Researcher: The target is a TusA-related sulfurtransferase: MITMSESISPDETVDSRGAACPGPLMDLIGKVQDADPGTVIELQTSDSGSKGDVPEWIDEAGHELLDTVEHDDYWSIYVEKTD

The starting nanobody, numbered sequentially along its chain, is: QVQLQESGGGLVQPGGSLRLSCAASGFTGRFSVESWVRQAPGEGREWVSSIIWPYDIPYYADSVKGRFTIARDNVKNTLYLLMDSLKSDDTAVYYCAKADLGYIRIEYMQYWGQGTQVTVSS

The two are predicted to dock like this:
């Protein structure tokens, strides 16, 4: 079975590449706080600490982790704000 | 059930120092915003300082930068405010407050202590 690995089409993109932990997480929290429920946000981070912490925060905050996509030199983390 | 209890307030002369403590219990989240907020007589609440746990990133109001230091003791689960170079304008009831890390704005704090009085007499 060939799966189609299609890019999620985010409503907003937060580019935090180059920032150290916890900068990317803080940037994401700010965007999610201001977004409407159902908004899909892509966070881009090159920091491995943030790549680990962001999904944990998403879960603790009750939002939905849609996908984590690894690129050559960064990650895209897709989150949907719930409620 | 999260409980917060402040201590360490008192009467001090201008230029003096105090250390406030806020003992916390019952918190189980991995991420939090922990804050000090003060209220002078006849005024609204004024944010003083916050720390983002577990990263220990401090933030300060302009009015206290360079004079106050926020710190957290993870073993004792206690938040501190070290106040140096105190001025009469620092006279207030000081509250500790805590929220899950979902909002970085102080007005969304979920848990509050009862407060401790700090009086700086000229």
């Amino acid at each position: 079975m060939i799966t189609m690995s299609e890019s999620i089409s985010p409503d907003e993109t937060v580019d935090s590449r180059g920032a150290a932990c916890p900068g990317p997480l803080m940037d994401l929290i700010g965007k999610v706080q201001d977004a409407d429920p159902g908004t899909v946000i892509e966070l881009q981070t090159s920091d491995s600490g943030s790549k680990g912490d962001v999904p944990e925060w998403i879960d603790e905050a009750g939002h939905e982790l849609l996908d984590t996509v690894e690129h050559d030199d960064y990650w895209s983390i897709y989150v949907e704000k719930t409620d | 059930q999260v409980q917060l209890q402040e201590s360490g307030g008192g009467l001090v002369q201008p230029g003096g120092s105090l250390r406030l403590s806020c003992a916390a219990s019952g918190f189980t989240g991995r991420f939090s915003v922990e804050s000090w907020v003060r209220q002078a007589p006849g005024e609204g609440r004024e944010w003083v300082s916050s720390i983002i746990w577990p990263y220990d990133i401090p933030y300060y109001a302009d009015s206290v930068k360079g004079r106050f230091t926020i710190a957290r003791d993870n073993v004792k689960n206690t938040l501190y405010l070290l106040m140096d170079s105190l001025k009469s304008d620092d006279t207030a009831v000081y509250y500790c407050a805590k929220a899950d890390l979902g909002y970085i704005r102080i007005e969304y704090m979920q848990y509050w202590g009862q407060g401790t009085q700090v009086t700086v007499s000229s």

Modeller: All structures here are computer models, and the effects on binding are predicted from them rather than measured.

Researcher: The first mutant is G29->R + Y108->S. Binder G29 only grazes target E60, and Y108 has no lasting contact. What happens?

Modeller: Predicted affinity rises sharply, and this becomes the parent. R29 rests against target E60, while target M26 trades binder I52 for L101. A positive side chain beside a glutamate plausibly helps, though the two changes cannot be credited separately.

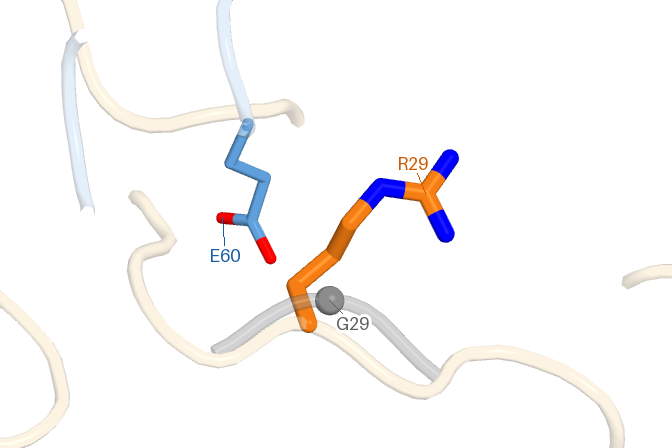
G29->R beside target E60, with the old residue gray, the new one orange and the target blue. Only one of the repeated predictions is pictured each time, with dashes for its possible hydrogen bonds; only those that persist from model to model count as bonds in the text.

Researcher: What about R29->S + Y55->F? R29 touches target E60, while Y55 lies against target C21, P22, L25 and D53 and hydrogen-bonds to D53.

Modeller: It underperforms the parent in silico. S29 hydrogen-bonds to E60, and F55 keeps its neighbours but lacks the hydroxyl that bonds to D53. Binder Y103 also loses its packing with target Q33. Either change could be responsible.

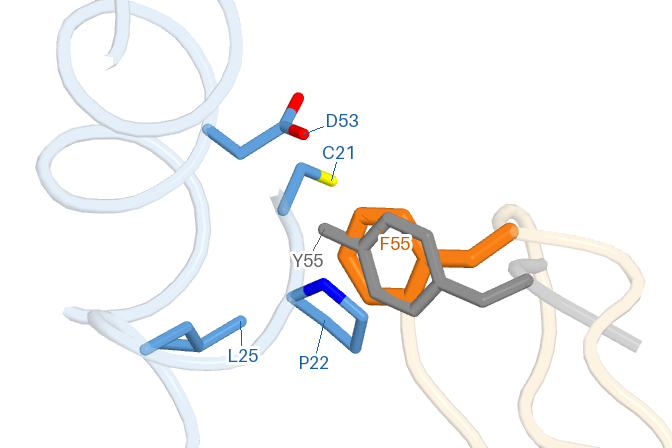
Y55->F with target C21, P22, L25 and D53.

Researcher: And Y55->W alone, putting a larger ring among those same neighbours?

Modeller: That is inferior by the score. W55 still touches target P22 and L25 but loses C21 and D53, suggesting that extra ring surface cannot replace a well-placed hydroxyl.

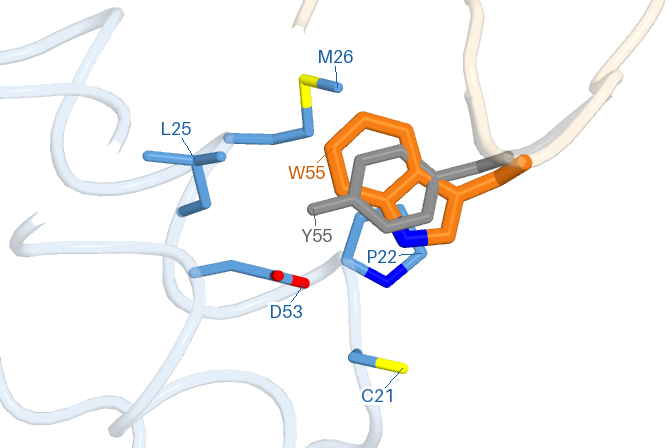
Y55->W with target C21, P22, L25, M26 and D53.

Researcher: Next is F31->H + Y55->I. Besides the tyrosine, this replaces a ring that sits against target L25, D53, E56 and W57, with a backbone hydrogen bond to E60.

Modeller: Predicted affinity falls steeply. The nanobody docks differently, with H31 off the target and I55 over target E56, W57 and E60. The two original rings probably set its orientation.

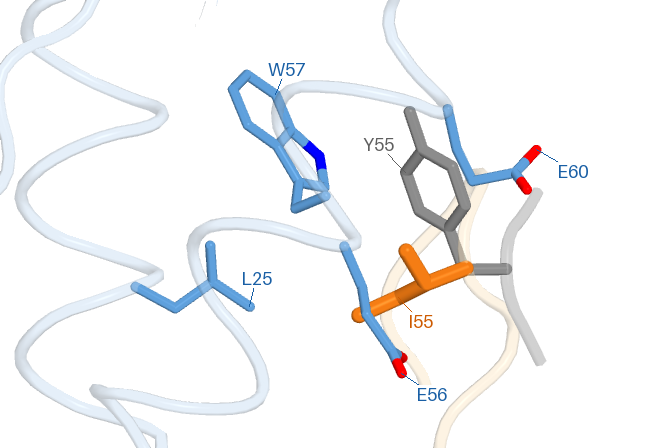
Y55->I with target L25, E56, W57 and E60, the old binder overlaid on the new pose.

Researcher: How does Y55->L fare in place of the ring that spans target C21, P22, L25 and D53?

Modeller: It is far inferior by the score, and no reliable docking emerges. Leucine is hydrophobic but offers neither a flat face nor a hydrogen bond, both of which this patch may need.

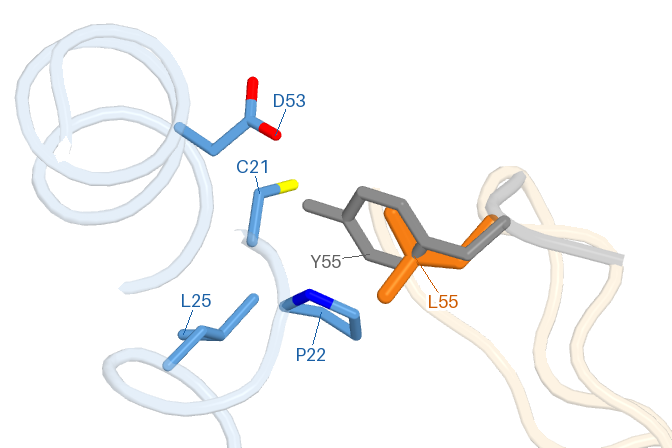
Y55->L overlaid on the parent's pose, with target C21, P22, L25 and D53.

Researcher: F31->R puts a positive charge where the ring meets target L25 and W57 and the acidic D53 and E56. What is the result?

Modeller: The mutant underperforms badly in silico and cannot be placed with confidence. Despite the nearby acids, covering the leucine and tryptophan seems to call for a nonpolar side chain.

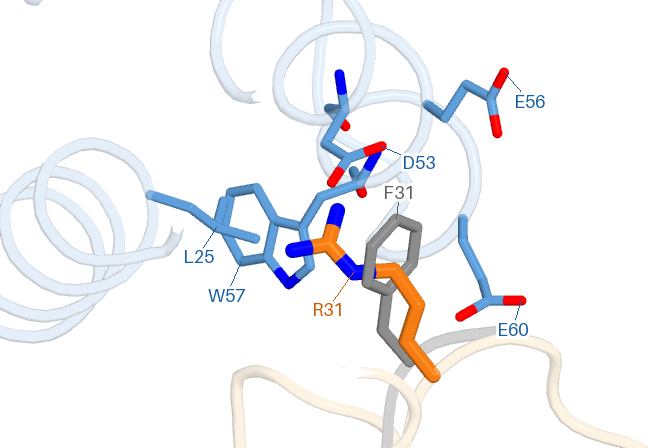
F31->R overlaid on the parent's pose, with target L25, D53, E56, W57 and E60.

Researcher: What of Y55->H, a smaller polar ring where tyrosine bonds to target D53?

Modeller: Predicted affinity drops a long way, and the binding mode is uncertain. Histidine can donate a hydrogen bond, but may be too short to reach D53 while covering target P22 and L25.

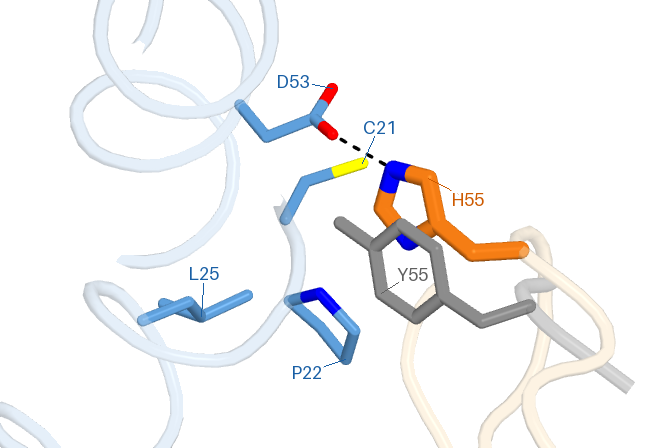
Y55->H with target C21, P22, L25 and D53.

Researcher: Binder E34 makes no regular contact with the target. What does E34->M do?

Modeller: It underperforms by a wide margin in silico. M34 makes no regular contact either, and binder F31 loses target D53. An indirect effect on loop shape is possible, but the contacts do not explain so large a loss.

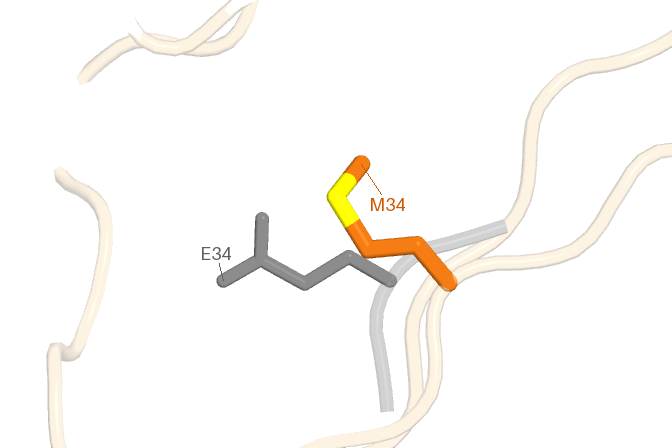
E34->M, with no target residue near enough to draw.

Researcher: And R29->H, where the arginine leans on target E60?

Modeller: Predicted affinity falls. H29 still touches E60, but packing is lost between binder Y55 and target D53, and between binder Y103 and target Q33. Shorter and mostly neutral, histidine is probably a poorer partner for glutamate.

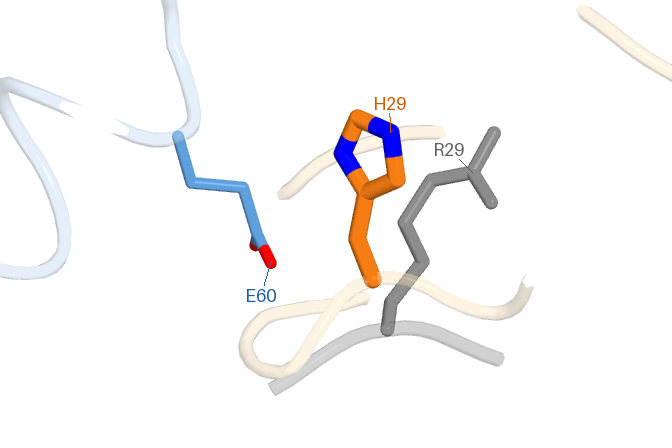
R29->H beside target E60.

Researcher: Binder Y103 lies against target G30 and Q33 and hydrogen-bonds to the G30 backbone. How does Y103->N compare?

Modeller: It is about level by the score, and the parent stays. N103 keeps only the Q33 contact, so the ring and its bond to G30 appear dispensable here.

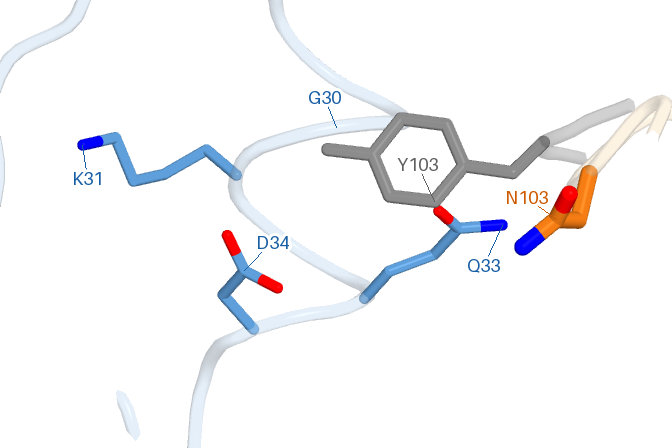
Y103->N with target G30, K31, Q33 and D34.

Researcher: Then R29->G + Y103->F, changing the residues that touch target E60 and the G30 and Q33 patch?

Modeller: The pair is much inferior by the score. G29 hardly reaches E60, F103 has no stable contact, and binder F31 loses its backbone bond to E60. Binder D100 now sits close to that glutamate, so charge repulsion may add to the cost. Neither change is isolated.

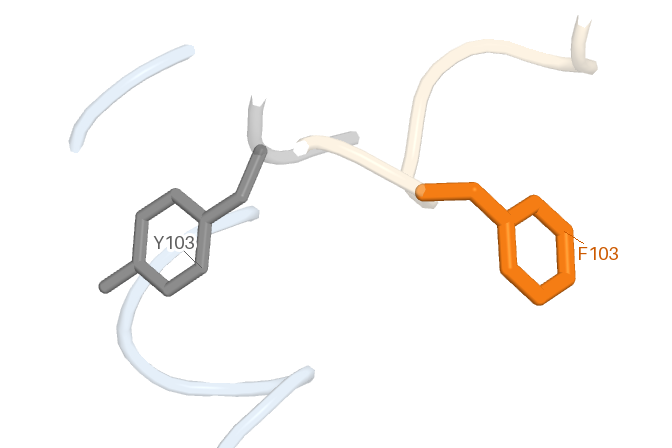
Y103->F, the old binder overlaid on the new pose, with no target residue near enough to draw.

Researcher: Binder L101 nestles against target M26, I29 and W57. What happens with L101->A?

Modeller: Predicted affinity plunges, leaving no trustworthy placement. Alanine is probably too small to cover this hydrophobic patch on the target's helices, which suggests that leucine is an anchor.

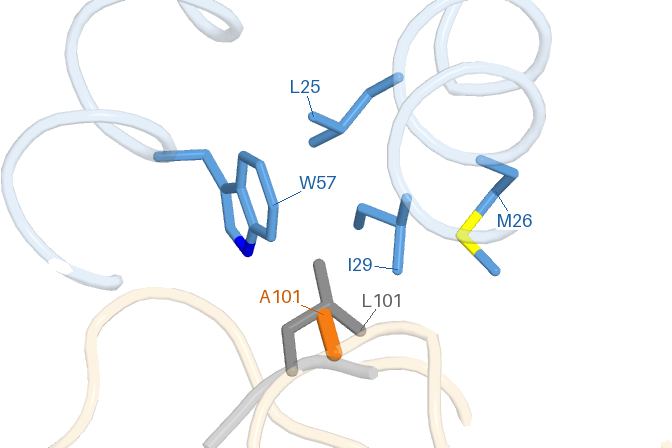
L101->A with target L25, M26, I29 and W57.

Researcher: What about D100->N? In the parent, D100 has no consistent partner on the target.

Modeller: It outperforms the parent in silico and is carried forward as the new parent. N100 just brushes target E60, and binder Y103 gains a hydrogen bond to target D34. The likely benefit is removing a negative charge near an acidic surface while keeping a similar shape.

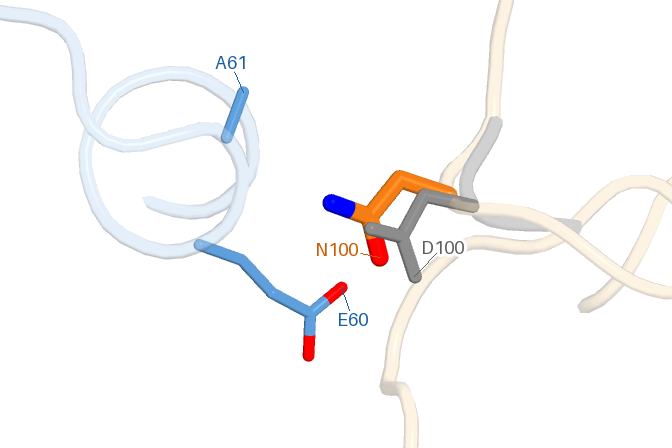
D100->N with target E60 and A61.

Researcher: Binder G102 lightly touches target I29 and Q33. How does G102->L do?

Modeller: By the score, it is far inferior to the new parent. L102 meets target M26 and I29, but the nanobody shifts: binder R29 loses target E60, R30 loses its backbone bond to it, and F31 loses target D53. The original arrangement may have no room for the added bulk.

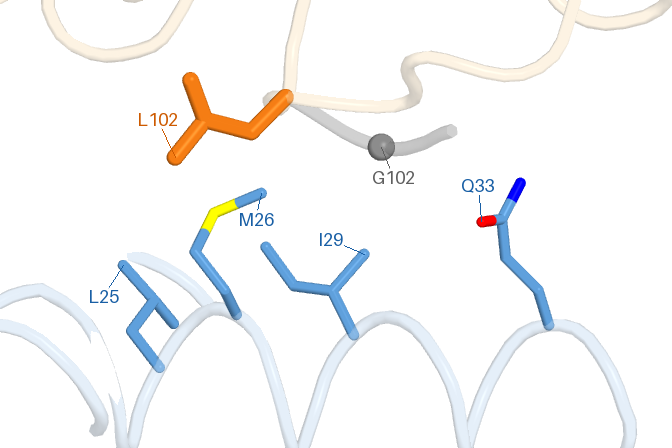
G102->L with target L25, M26, I29 and Q33.

Researcher: What does Y55->F do by itself? In this parent, Y55 touches target C21, P22 and L25 and hydrogen-bonds to D53.

Modeller: Predicted affinity falls heavily. F55 keeps the packing but not the bond, and binder Y103 loses its hydrogen bonds to target G30 and Q33. Since only the hydroxyl is removed, its link to D53 probably helps seat the whole interface.

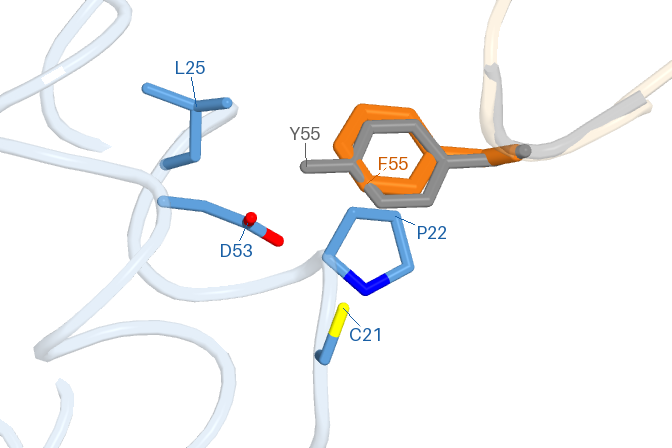
Y55->F with target C21, P22, L25 and D53.

Researcher: And R29->G + Y55->F, changing the partners of target E60 and D53 together?

Modeller: This mutant greatly underperforms in silico. G29 only skims E60, F55 touches D53 without a hydrogen bond, and binder F31 loses target L25 and D53. A salt bridge gained between binder R105 and target D34 apparently cannot compensate.

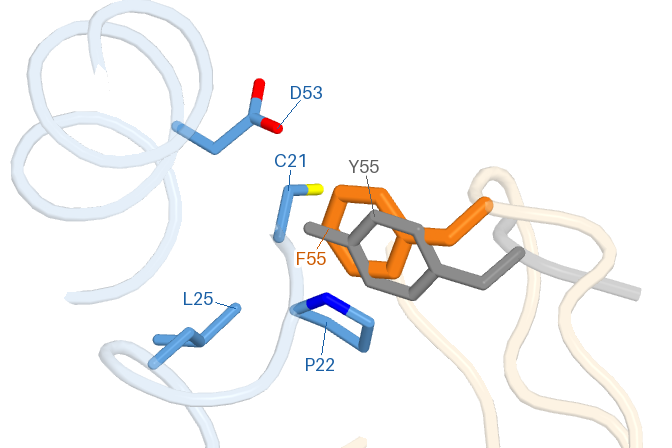
Y55->F in the double mutant, with target C21, P22, L25 and D53.

Researcher: Next is R29->D + G102->H. R29 rests on target E60, and G102 grazes target I29 and Q33.

Modeller: There is a large fall in predicted affinity. D29 brings a negative charge against E60, H102 touches target A61, and binder L101 loses target M26, I29 and W57, although binder I104 picks up I29. Repulsion and crowding could both contribute.

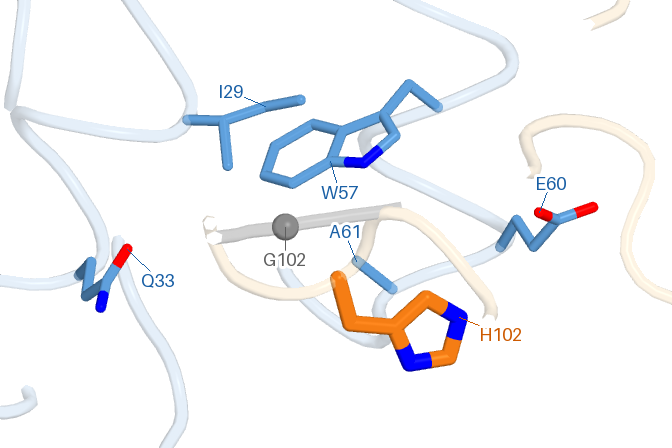
G102->H with target I29, Q33, W57, E60 and A61.

Researcher: How about R30->K + Y55->A? Binder R30 forms salt bridges with target D53 and E56 and a backbone hydrogen bond to E60, while Y55 also bonds to D53.

Modeller: It is far inferior by the score, with no dependable docking. Lysine keeps the charge but lacks arginine's broad hydrogen-bonding group. Losing the tyrosine could be enough by itself, though, so lysine's effect is unknown.

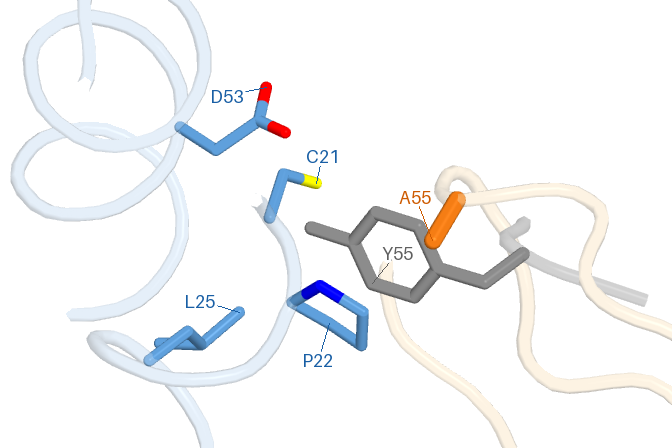
Y55->A with target C21, P22, L25 and D53.

Researcher: And V33->A, at a binder position with no persistent target contact?

Modeller: It underperforms severely in silico. A33 stays off the target too, yet binder R29 and R30 lose their links to target E60, F31 loses target D53, and L101 gains target E60 and A61. Valine may support the binding loops from within, though its contacts cannot show this.

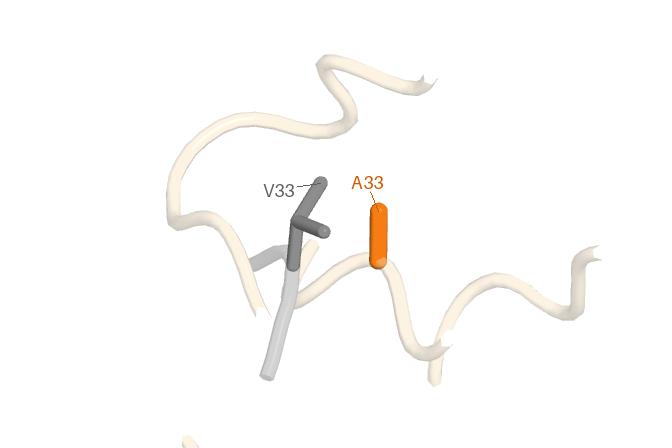
V33->A, with no target residue near enough to draw.

Researcher: Which design comes out best overall?

Modeller: The one carrying G29->R + D100->N + Y108->S. It far outperforms the starting nanobody in silico, with moderate confidence in its modelled interface.

Its sequence is: QVQLQESGGGLVQPGGSLRLSCAASGFTRRFSVESWVRQAPGEGREWVSSIIWPYDIPYYADSVKGRFTIARDNVKNTLYLLMDSLKSDDTAVYYCAKANLGYIRIESMQYWGQGTQVTVSS

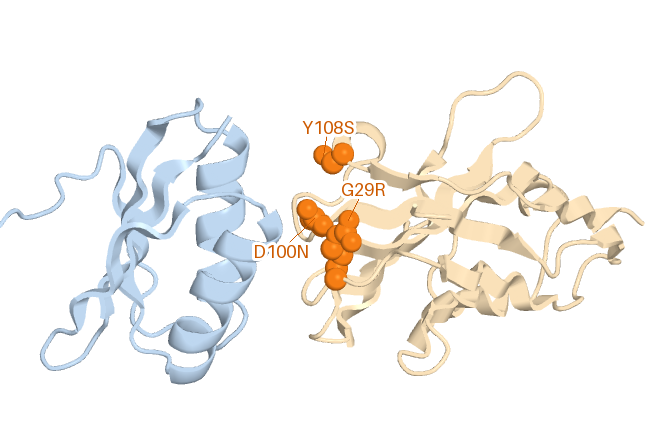
The final complex, with the target pale blue, the binder pale orange and the side chains that differ from the start as orange spheres.

Researcher: So what does this target want from a binder?

Modeller: The predictions favor covering its hydrophobic patch while complementing the acids beside it. On the binder, that means phenylalanine at 31 against target L25 and W57, and leucine at 101 against target M26, I29 and W57. At 55 they favor tyrosine over every replacement tried, with its ring on target C21, P22 and L25 and its hydroxyl bonded to D53.

Around target D53, E56 and E60, the favored design has arginines at binder positions 29 and 30, although R30 is never changed alone, and neutral asparagine at 100. Binder position 103 appears more tolerant, with tyrosine or asparagine serving beside target Q33.

The predictions argue against negative charge near target E60, bulk in place of binder G102, a charged side chain at 31 and trimming L101. They also favor keeping binder V33 and E34, which seem to matter without holding the target directly.